# A nanobody against a DUF4333 domain

The target is a DUF4333 domain-containing protein from Actinomycetes: MSADSLEDQLADALEKDVGQRPDKVECSGDLEGEVGAEQRCSLTAGPDELGVDVTVTEVDGTDVDFDYVVDQMP

The starting binder is a 121-residue nanobody: QVQLQESGGGLVQAGGSLRLSCAASGTTLRFYAVGWYRQAPGKEREFVAAIGANGNTDYADSVKGRFTISRDNAKNTVYLQMNSLKPEDTAVYYCAVSRYSRSGPSEPEYWGQGTQVTVSS

Here is the predicted structure of the unmutated complex.
């Protein structure tokens, strides 16, 4: 999964899960399509900038499911 | 500096109700899980209720059906509505914030100062 695709999918997941799409999501690189693969991203929402760790939880053909953990509060 | 401020505690007779509030400053709560914990004198701190960033709730068995946790992201505040209060509910109540993941909240990382709830018989 490319960094650009991951950024879009993480933004979609955040919007769906928490009811607000971040202003910006930036990921450090691609996310490998392999369970346990990790990527570091950040989100911007208003004055807040928060780190996010992404981990692949399931791969089903071309579909990659991931979990994310928002960093500790600043 | 992130700060959590509990309010709404007090003295109430058994069978009564209180609503606790946990307001955050210095950051948004929207992307985090928030929970309520309580500690009675001479006891360990125990879980009461939690609400995830996605709105999913969880409750200790001892409070199910009596307590309701909710969040108002526009006010950056989480509430605990406590109904049918019992003397056994007497404790200092703390709100706490956890990192949020899609599989559930992690251990609490920030704690408020606590608010006293006293239920008289």
């Amino acid at each position: 999964m490319s960094a650009d695709s991951l950024e879009d999918q993480l933004a979609d997941a955040l919007e769906k899960d928490v009811g607000q799409r971040p202003d910006k999501v930036e990921c450090s690189g691609d996310l490998e399509g392999e369970v346990g693969a990790e990527q570091r991203c950040s989100l911007t929402a208003g004055p807040d900038e928060l780190g996010v760790d992404v981990t692949v939880t399931e791969v089903d053909g071309t579909d990659v499911d991931f979990d994310y953990v928002v960093d500790q509060m600043p | 500096q992130v700060q959590l401020q509990e309010s709404g505690g007090g003295l109430v007779q058994a069978g009564g109700s209180l609503r606790l509030s946990c307001a955050a400053s210095g950051t948004t709560l929207r992307f985090y899980a928030v929970g309520w914990y309580r500690q009675a004198p001479g006891k360990e701190r125990e879980f009461v209720a939690a609400i995830g960033a996605n709105g999913n709730t969880d409750y200790a068995d001892s409070v199910k059906g009596r307590f309701t946790i909710s969040r108002d992201n526009a006010k950056n505040t989480v509430y605990l509505q406590m109904n049918s209060l019992k003397p056994e509910d007497t404790a200092v109540y703390y709100c706490a914030v956890s990192r949020y993941s899609r599989s559930g909240p992690s251990e609490p990382e920030y704690w408020g100062q606590g608010t006293q709830v006293t239920v008289s018989s």

The site spans a target helix around Asp17 and Val18, the following loop, strands carrying Leu43, Ala45, Leu50 and Phe66 to Asp71, and the tail at Gln72 and Met73. Numbering is sequential along each chain and follows no antibody scheme.

All structures and binding outcomes here are predictions from modelled interfaces, not measurements. Each mutant is built on, and compared with, the template, meaning the best design so far. The first template is the starting nanobody, which has no reliably modelled position on the target.

## The binder's CDR1 and CDR2

The Thr28→Arg, Phe31→Gln mutant is judged against the template, and its predicted binding is worse. It adds a charge to CDR1 and trades an aromatic ring for an amide. Neither design docks convincingly, so contacts cannot explain the difference.

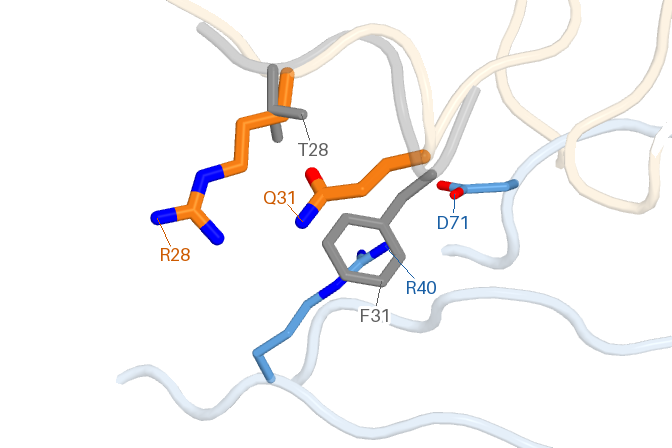
Thr28→Arg and Phe31→Gln with target Arg40 and Asp71, the old binder laid onto the new pose; in close-ups, old side chains are gray, new ones orange and target residues blue. Each close-up shows one of several predicted models, with close polar atoms joined by dashes; the text counts only contacts that most of the models share.

Asn54→Lys brings a large gain in predicted affinity and becomes the template. A defined complex appears, with CDR2's Lys54 resting on target Val18 and Gly19 and forming a backbone-to-backbone hydrogen bond with Val18. That bond does not require lysine, so the side chain may act by helping the loop settle at the helix end.

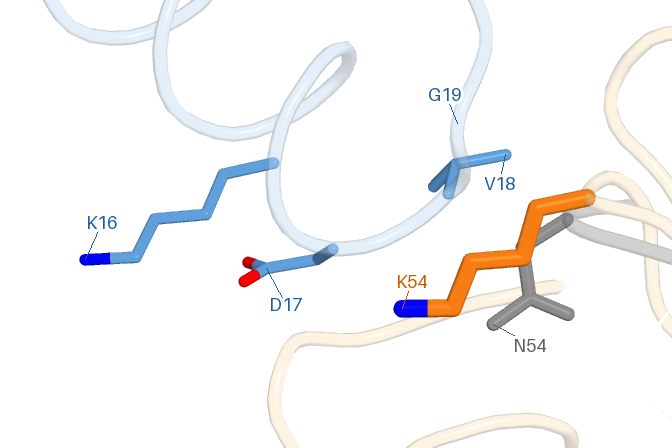
Asn54→Lys with target Lys16, Asp17, Val18 and Gly19, the old binder laid onto the new pose.

## CDR3 along the target's strand and tail

As a result of Tyr100→Trp, predicted affinity is lost. The tyrosine lies against target Val18 and pairs its backbone with that of Val70. With the larger ring the docking becomes uncertain, suggesting that this template accommodates it poorly.

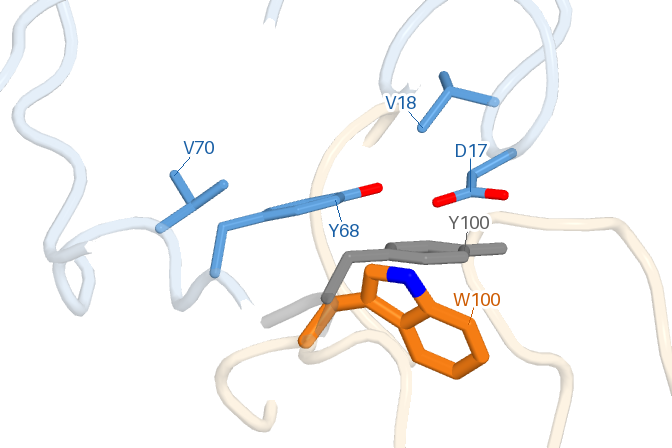
Tyr100→Trp with target Asp17, Val18, Tyr68 and Val70.

With Arg99→Asp and Ser101→Val in place, modelled engagement is far worse. Binder Arg99 runs along target Val69 to Gln72, and Ser101 touches Val69; the mutant has no dependable placement. A negative charge near target Asp71 is a plausible cause, but the two substitutions cannot be separated.

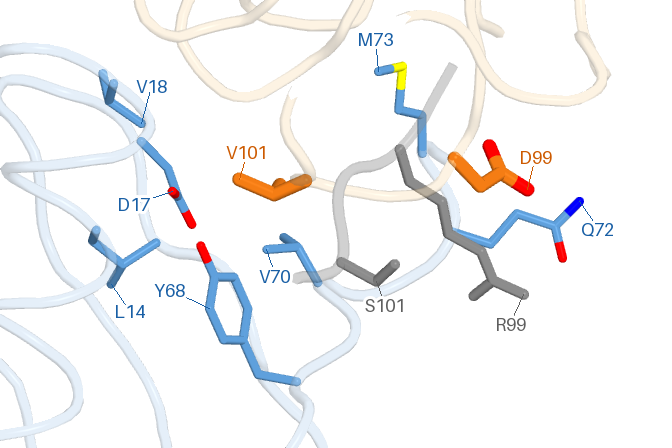
Arg99→Asp and Ser101→Val with target residues including Tyr68, Val70 and Gln72.

Set against the template, Glu109→Asp is predicted to bind better and is carried forward. The glutamate only grazes target Gln72, whereas the aspartate sits against it and hydrogen-bonds to it through the binder's backbone. The charge is unchanged, so the shorter side chain probably allows a closer approach. Binder Lys54 also reaches target Asp17, while binder Thr27 leaves Met73.

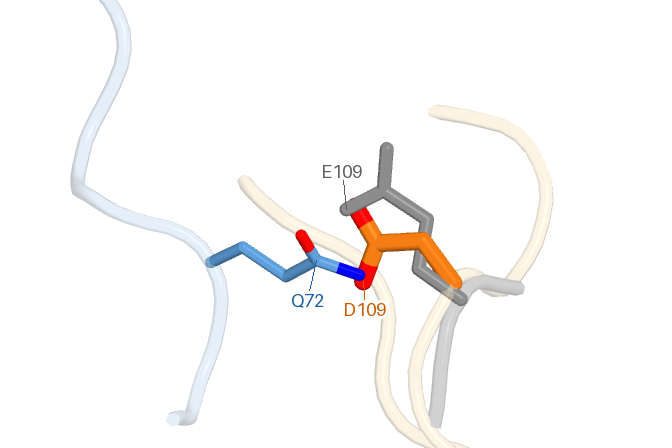
Glu109→Asp with target Gln72.

## The loops around target Val18 and Leu50

Phe31→Tyr with Lys54→Asn gives a loss in computed affinity. Binder Phe31 meets target Gln20, Pro22, Leu43, Ala45 and Leu50, a largely nonpolar patch. Tyrosine keeps the last three but shifts toward Leu14, Val18 and Val70. Asn54 retains only target Asp17, giving up Val18, Gly19 and a hydrogen bond to the Lys16 backbone. Binder Tyr100 also loses its pairing with target Val70. Either substitution could be responsible.

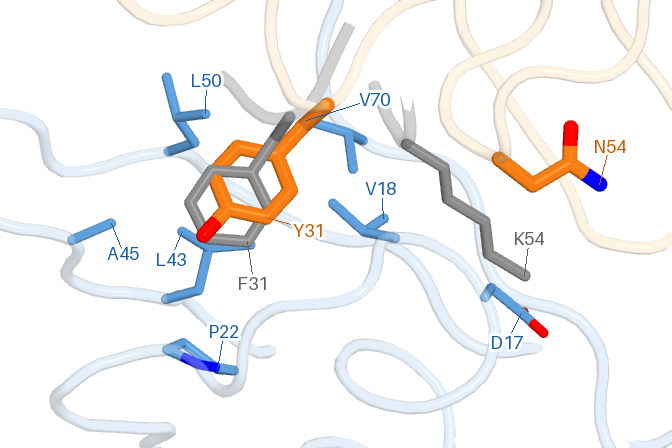
Phe31→Tyr and Lys54→Asn with target residues including Asp17, Val18, Pro22, Leu43 and Leu50.

When Tyr100→Trp is made on the Asp109 template, predicted affinity falls sharply. The tryptophan keeps the backbone bond to target Val70 but trades Val18 for contact and a hydrogen bond with Tyr68. Binder Phe31 meanwhile leaves target Gln20 and Pro22. A new hydrogen bond may not repay rearrangement elsewhere.

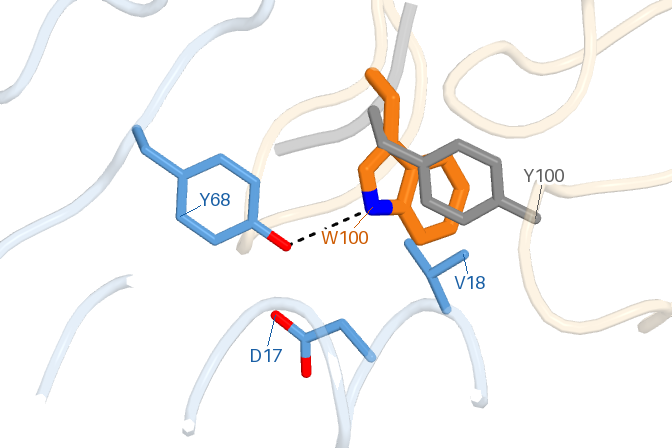
Tyr100→Trp with target Asp17, Val18 and Tyr68.

Carrying Phe31→Trp and Asp109→Pro, the binder is expected to engage the target far less well. No reliable complex replaces the contacts of Phe31 with the nonpolar patch and Asp109 with target Gln72. Tryptophan may crowd the patch, and proline restricts the backbone and removes its hydrogen-bond donor.

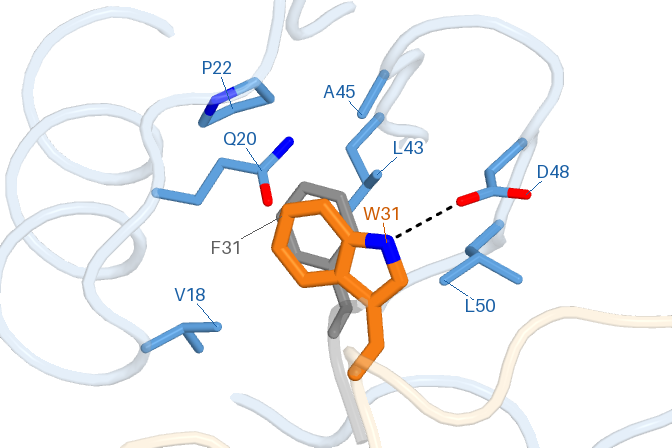
Phe31→Trp with target residues including Val18, Pro22, Leu43, Ala45 and Leu50.

The Ala53→Leu mutant is judged far worse than the template in predicted binding. Alanine touches target Val18, and leucine reaches Asp17 as well. However, binder Lys54 loses Val18, and binder Phe31 slides from Gln20 and Pro22 toward Val18 and Val70. The extra bulk seems to displace its neighbours.

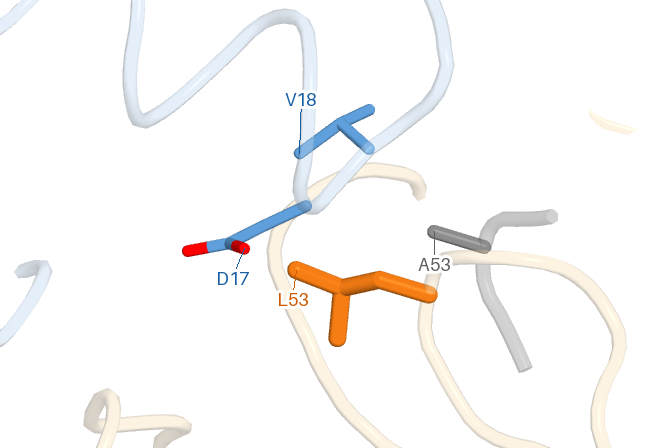
Ala53→Leu with target Asp17 and Val18.

Tyr100→Thr produces a large loss in modelled affinity. The template's contact with target Val18 and pairing with Val70 give way to an uncertain docking. Threonine offers the same backbone groups, so its short, polar side chain is probably too small to support them here.

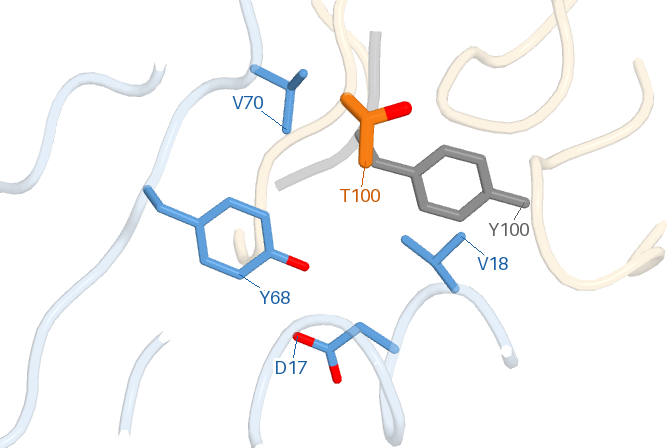
Tyr100→Thr with target Asp17, Val18, Tyr68 and Val70.

Through Tyr32→Leu, Tyr100→Trp and Ser106→Tyr together, predicted affinity is gained, and this mutant becomes the template. Binder Leu32 keeps the tyrosine's contacts with target Leu50 and Val70, gives up Met73, and rests against Asp71 instead of hydrogen-bonding to its backbone. Trp100 now touches both target Val18 and Tyr68 while staying paired with Val70. Position 106 makes no lasting contact before or after. Tryptophan alone is unfavorable in both earlier templates, so context appears to matter; perhaps the smaller Leu32 makes room.

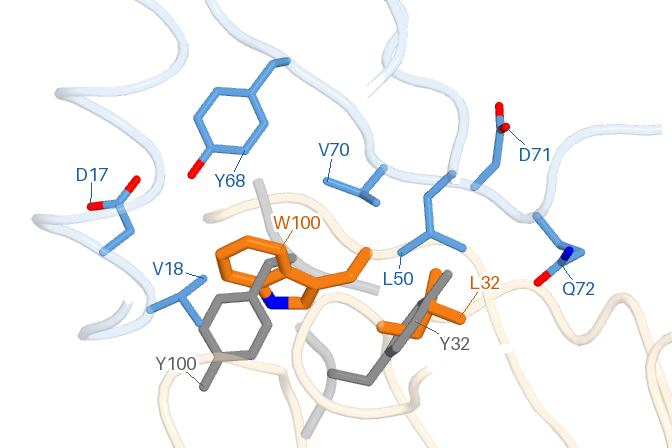
Tyr32→Leu and Tyr100→Trp with target residues including Val18, Leu50, Tyr68, Val70 and Asp71.

## The rim of the interface

With Thr27→Tyr in place, predicted engagement is far worse. The threonine hydrogen-bonds to target Gln72, whereas the mutant has no well-defined placement. Tyrosine also carries a hydroxyl, but its ring probably holds it too far out.

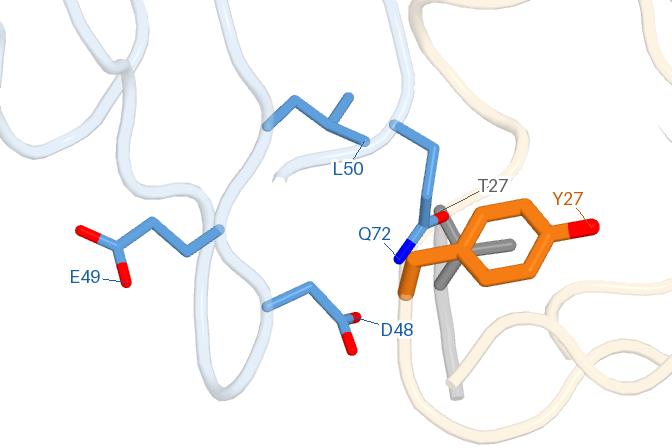
Thr27→Tyr with target Asp48, Glu49, Leu50 and Gln72.

Compared with the template, Thr27→Asp with Leu32→Ser is also predicted to bind far worse. The docking is again unreliable, leaving neither Thr27's bond to target Gln72 nor Leu32's contacts with Leu50, Val70 and Asp71. Aspartate may be repelled by target Asp48 and Glu49, and serine offers little nonpolar surface; their shares are unknown.

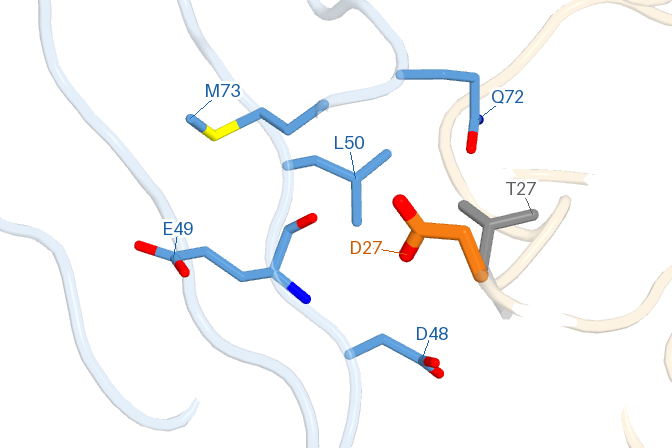
Thr27→Asp with target Asp48, Glu49, Leu50, Gln72 and Met73.

Gly52→Tyr with Lys54→Asn yields a gain in computed affinity, and both enter the template. Position 52 has no stable target contact in either form, and Asn54 only brushes target Asp17, which the lysine rests on. The gains lie in CDR1, where Thr28 meets target Ala45 and hydrogen-bonds to Asp48, and Thr27 bonds to the Gln72 backbone. Binder Arg102 loses target Phe66 and Tyr68. The effect seems indirect, and Lys54 is dispensable in this setting.

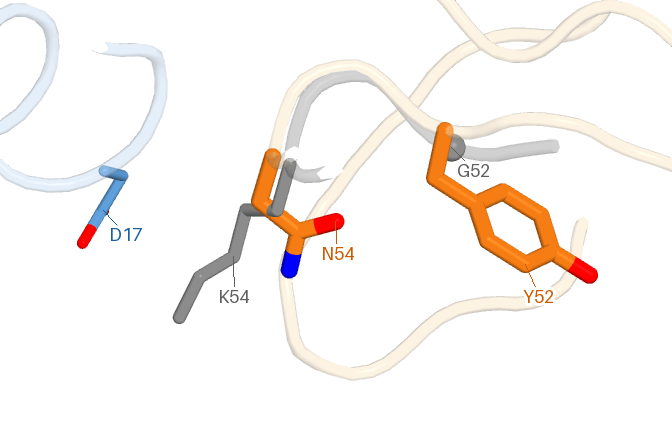
Gly52→Tyr and Lys54→Asn with target Asp17.

## Where CDR1 and CDR3 meet the target

As a result of Trp100→Tyr and Tyr106→Ser, predicted affinity is essentially neither gained nor lost, and the template stays. Tyr100 keeps target Tyr68 and the Val70 pairing, leaves Val18 and hydrogen-bonds to Asp17. Binder Arg102 loses its salt bridge to that same aspartate, and Ser106 lacks the contact Tyr106 now makes with target Val69. These exchanges may cancel. Since this reversal costs little, Leu32 is the likeliest source of the earlier triple mutant's gain, though it is never introduced alone.

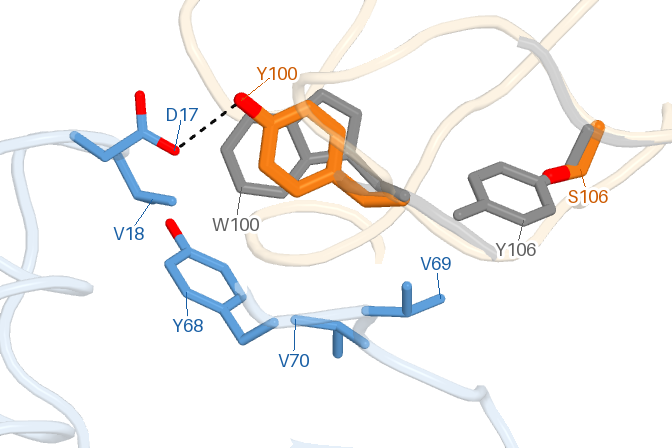
Trp100→Tyr and Tyr106→Ser with target Asp17, Val18, Tyr68, Val69 and Val70.

With Leu32→Phe and Trp100→Leu, modelled engagement is far worse. Binder Leu32 touches target Leu50, Val70, Asp71 and Gln72, but phenylalanine retains only Val70. Leu100 keeps Tyr68 and the Val70 pairing yet loses Val18, and binder Thr27 loses its bond to Gln72. Both new residues are hydrophobic, which suggests that shape matters too.

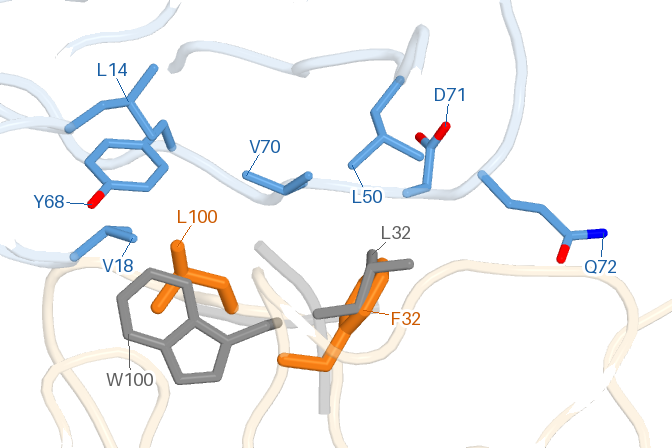
Leu32→Phe and Trp100→Leu with target residues including Val18, Leu50, Tyr68, Val70 and Gln72.

The Gly26→Tyr, Arg30→Ala mutant is judged better in predicted binding and becomes the template. Gly26 grazes target Asp48, and Tyr26 lightly touches Gln72 too. Arg30 lies on target Val18, whereas Ala30 only skims Val18 and Gln20. Binder Phe31 gains target Gln20, and framework Val2 gains Met73. Removing the long arginine may let CDR1 settle, but neither substitution is isolated.

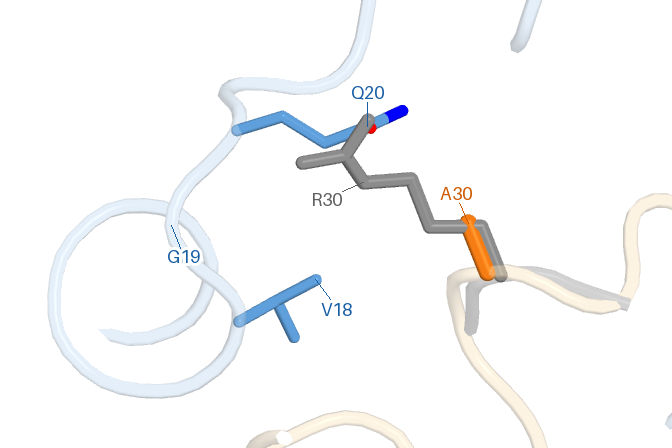
Arg30→Ala with target Val18, Gly19 and Gln20.

Ser101→Tyr brings a large loss in predicted affinity. Serine fits against target Val69, while the mutant cannot be placed reliably. Together with the earlier mutant containing Val101, this suggests little room beside the strand.

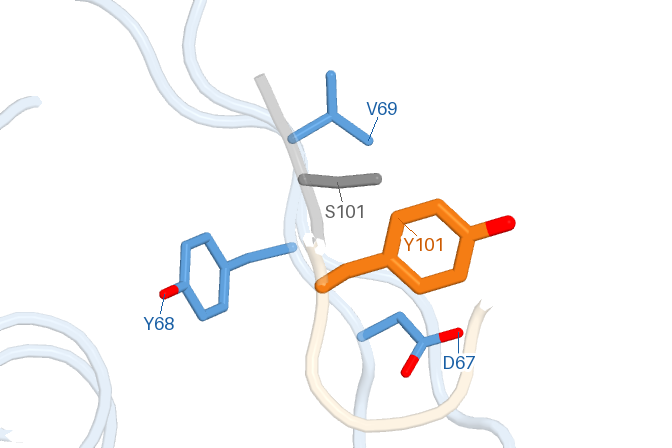
Ser101→Tyr with target Asp67, Tyr68 and Val69.

## The interface as a whole

The best design is the template carrying Tyr26 and Ala30: QVQLQESGGGLVQAGGSLRLSCAASYTTLAFLAVGWYRQAPGKEREFVAAIYANGNTDYADSVKGRFTISRDNAKNTVYLQMNSLKPEDTAVYYCAVSRWSRSGPYEPDYWGQGTQVTVSS

It differs from the start by Gly26→Tyr, Arg30→Ala, Tyr32→Leu, Gly52→Tyr, Tyr100→Trp, Ser106→Tyr and Glu109→Asp. Its interface is confidently modelled, and its predicted binding is far better.

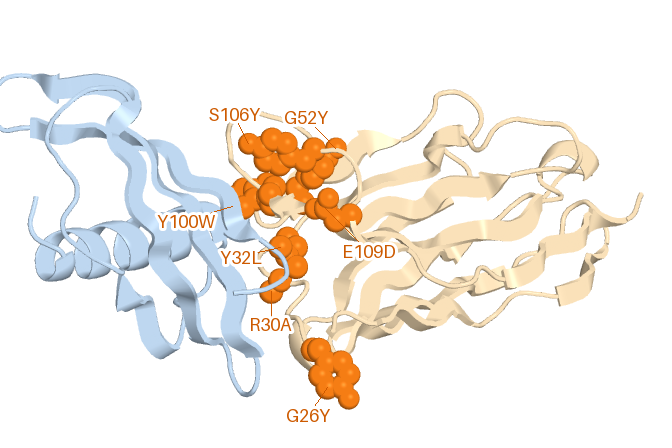
The final complex, with the target pale blue, the binder pale orange and side chains that differ from the start as orange spheres.

The predictions favor well-fitted nonpolar side chains at the centre: binder Phe31 on target Val18, Pro22, Leu43 and Ala45, and binder Leu32 on Leu50 and Val70. Position 100 suits an aromatic residue with its backbone paired to target Val70, and the choice of tyrosine or tryptophan depends on the surrounding residues.

Around this centre, the modelled interface is polar. Binder Arg99 forms a salt bridge with target Asp71, and Arg102 with Asp17 and Asp67. Binder Thr28 hydrogen-bonds to target Asp48, while Thr27, Asp109 and the Val97 backbone hold target Gln72.

The predictions disfavor added bulk at binder positions 27, 53 and 101, and threonine at 100. Less certainly, because these come in pairs with other substitutions, they argue against replacing Phe31 or Leu32, acidic residues at 27 or 99, and proline at 109.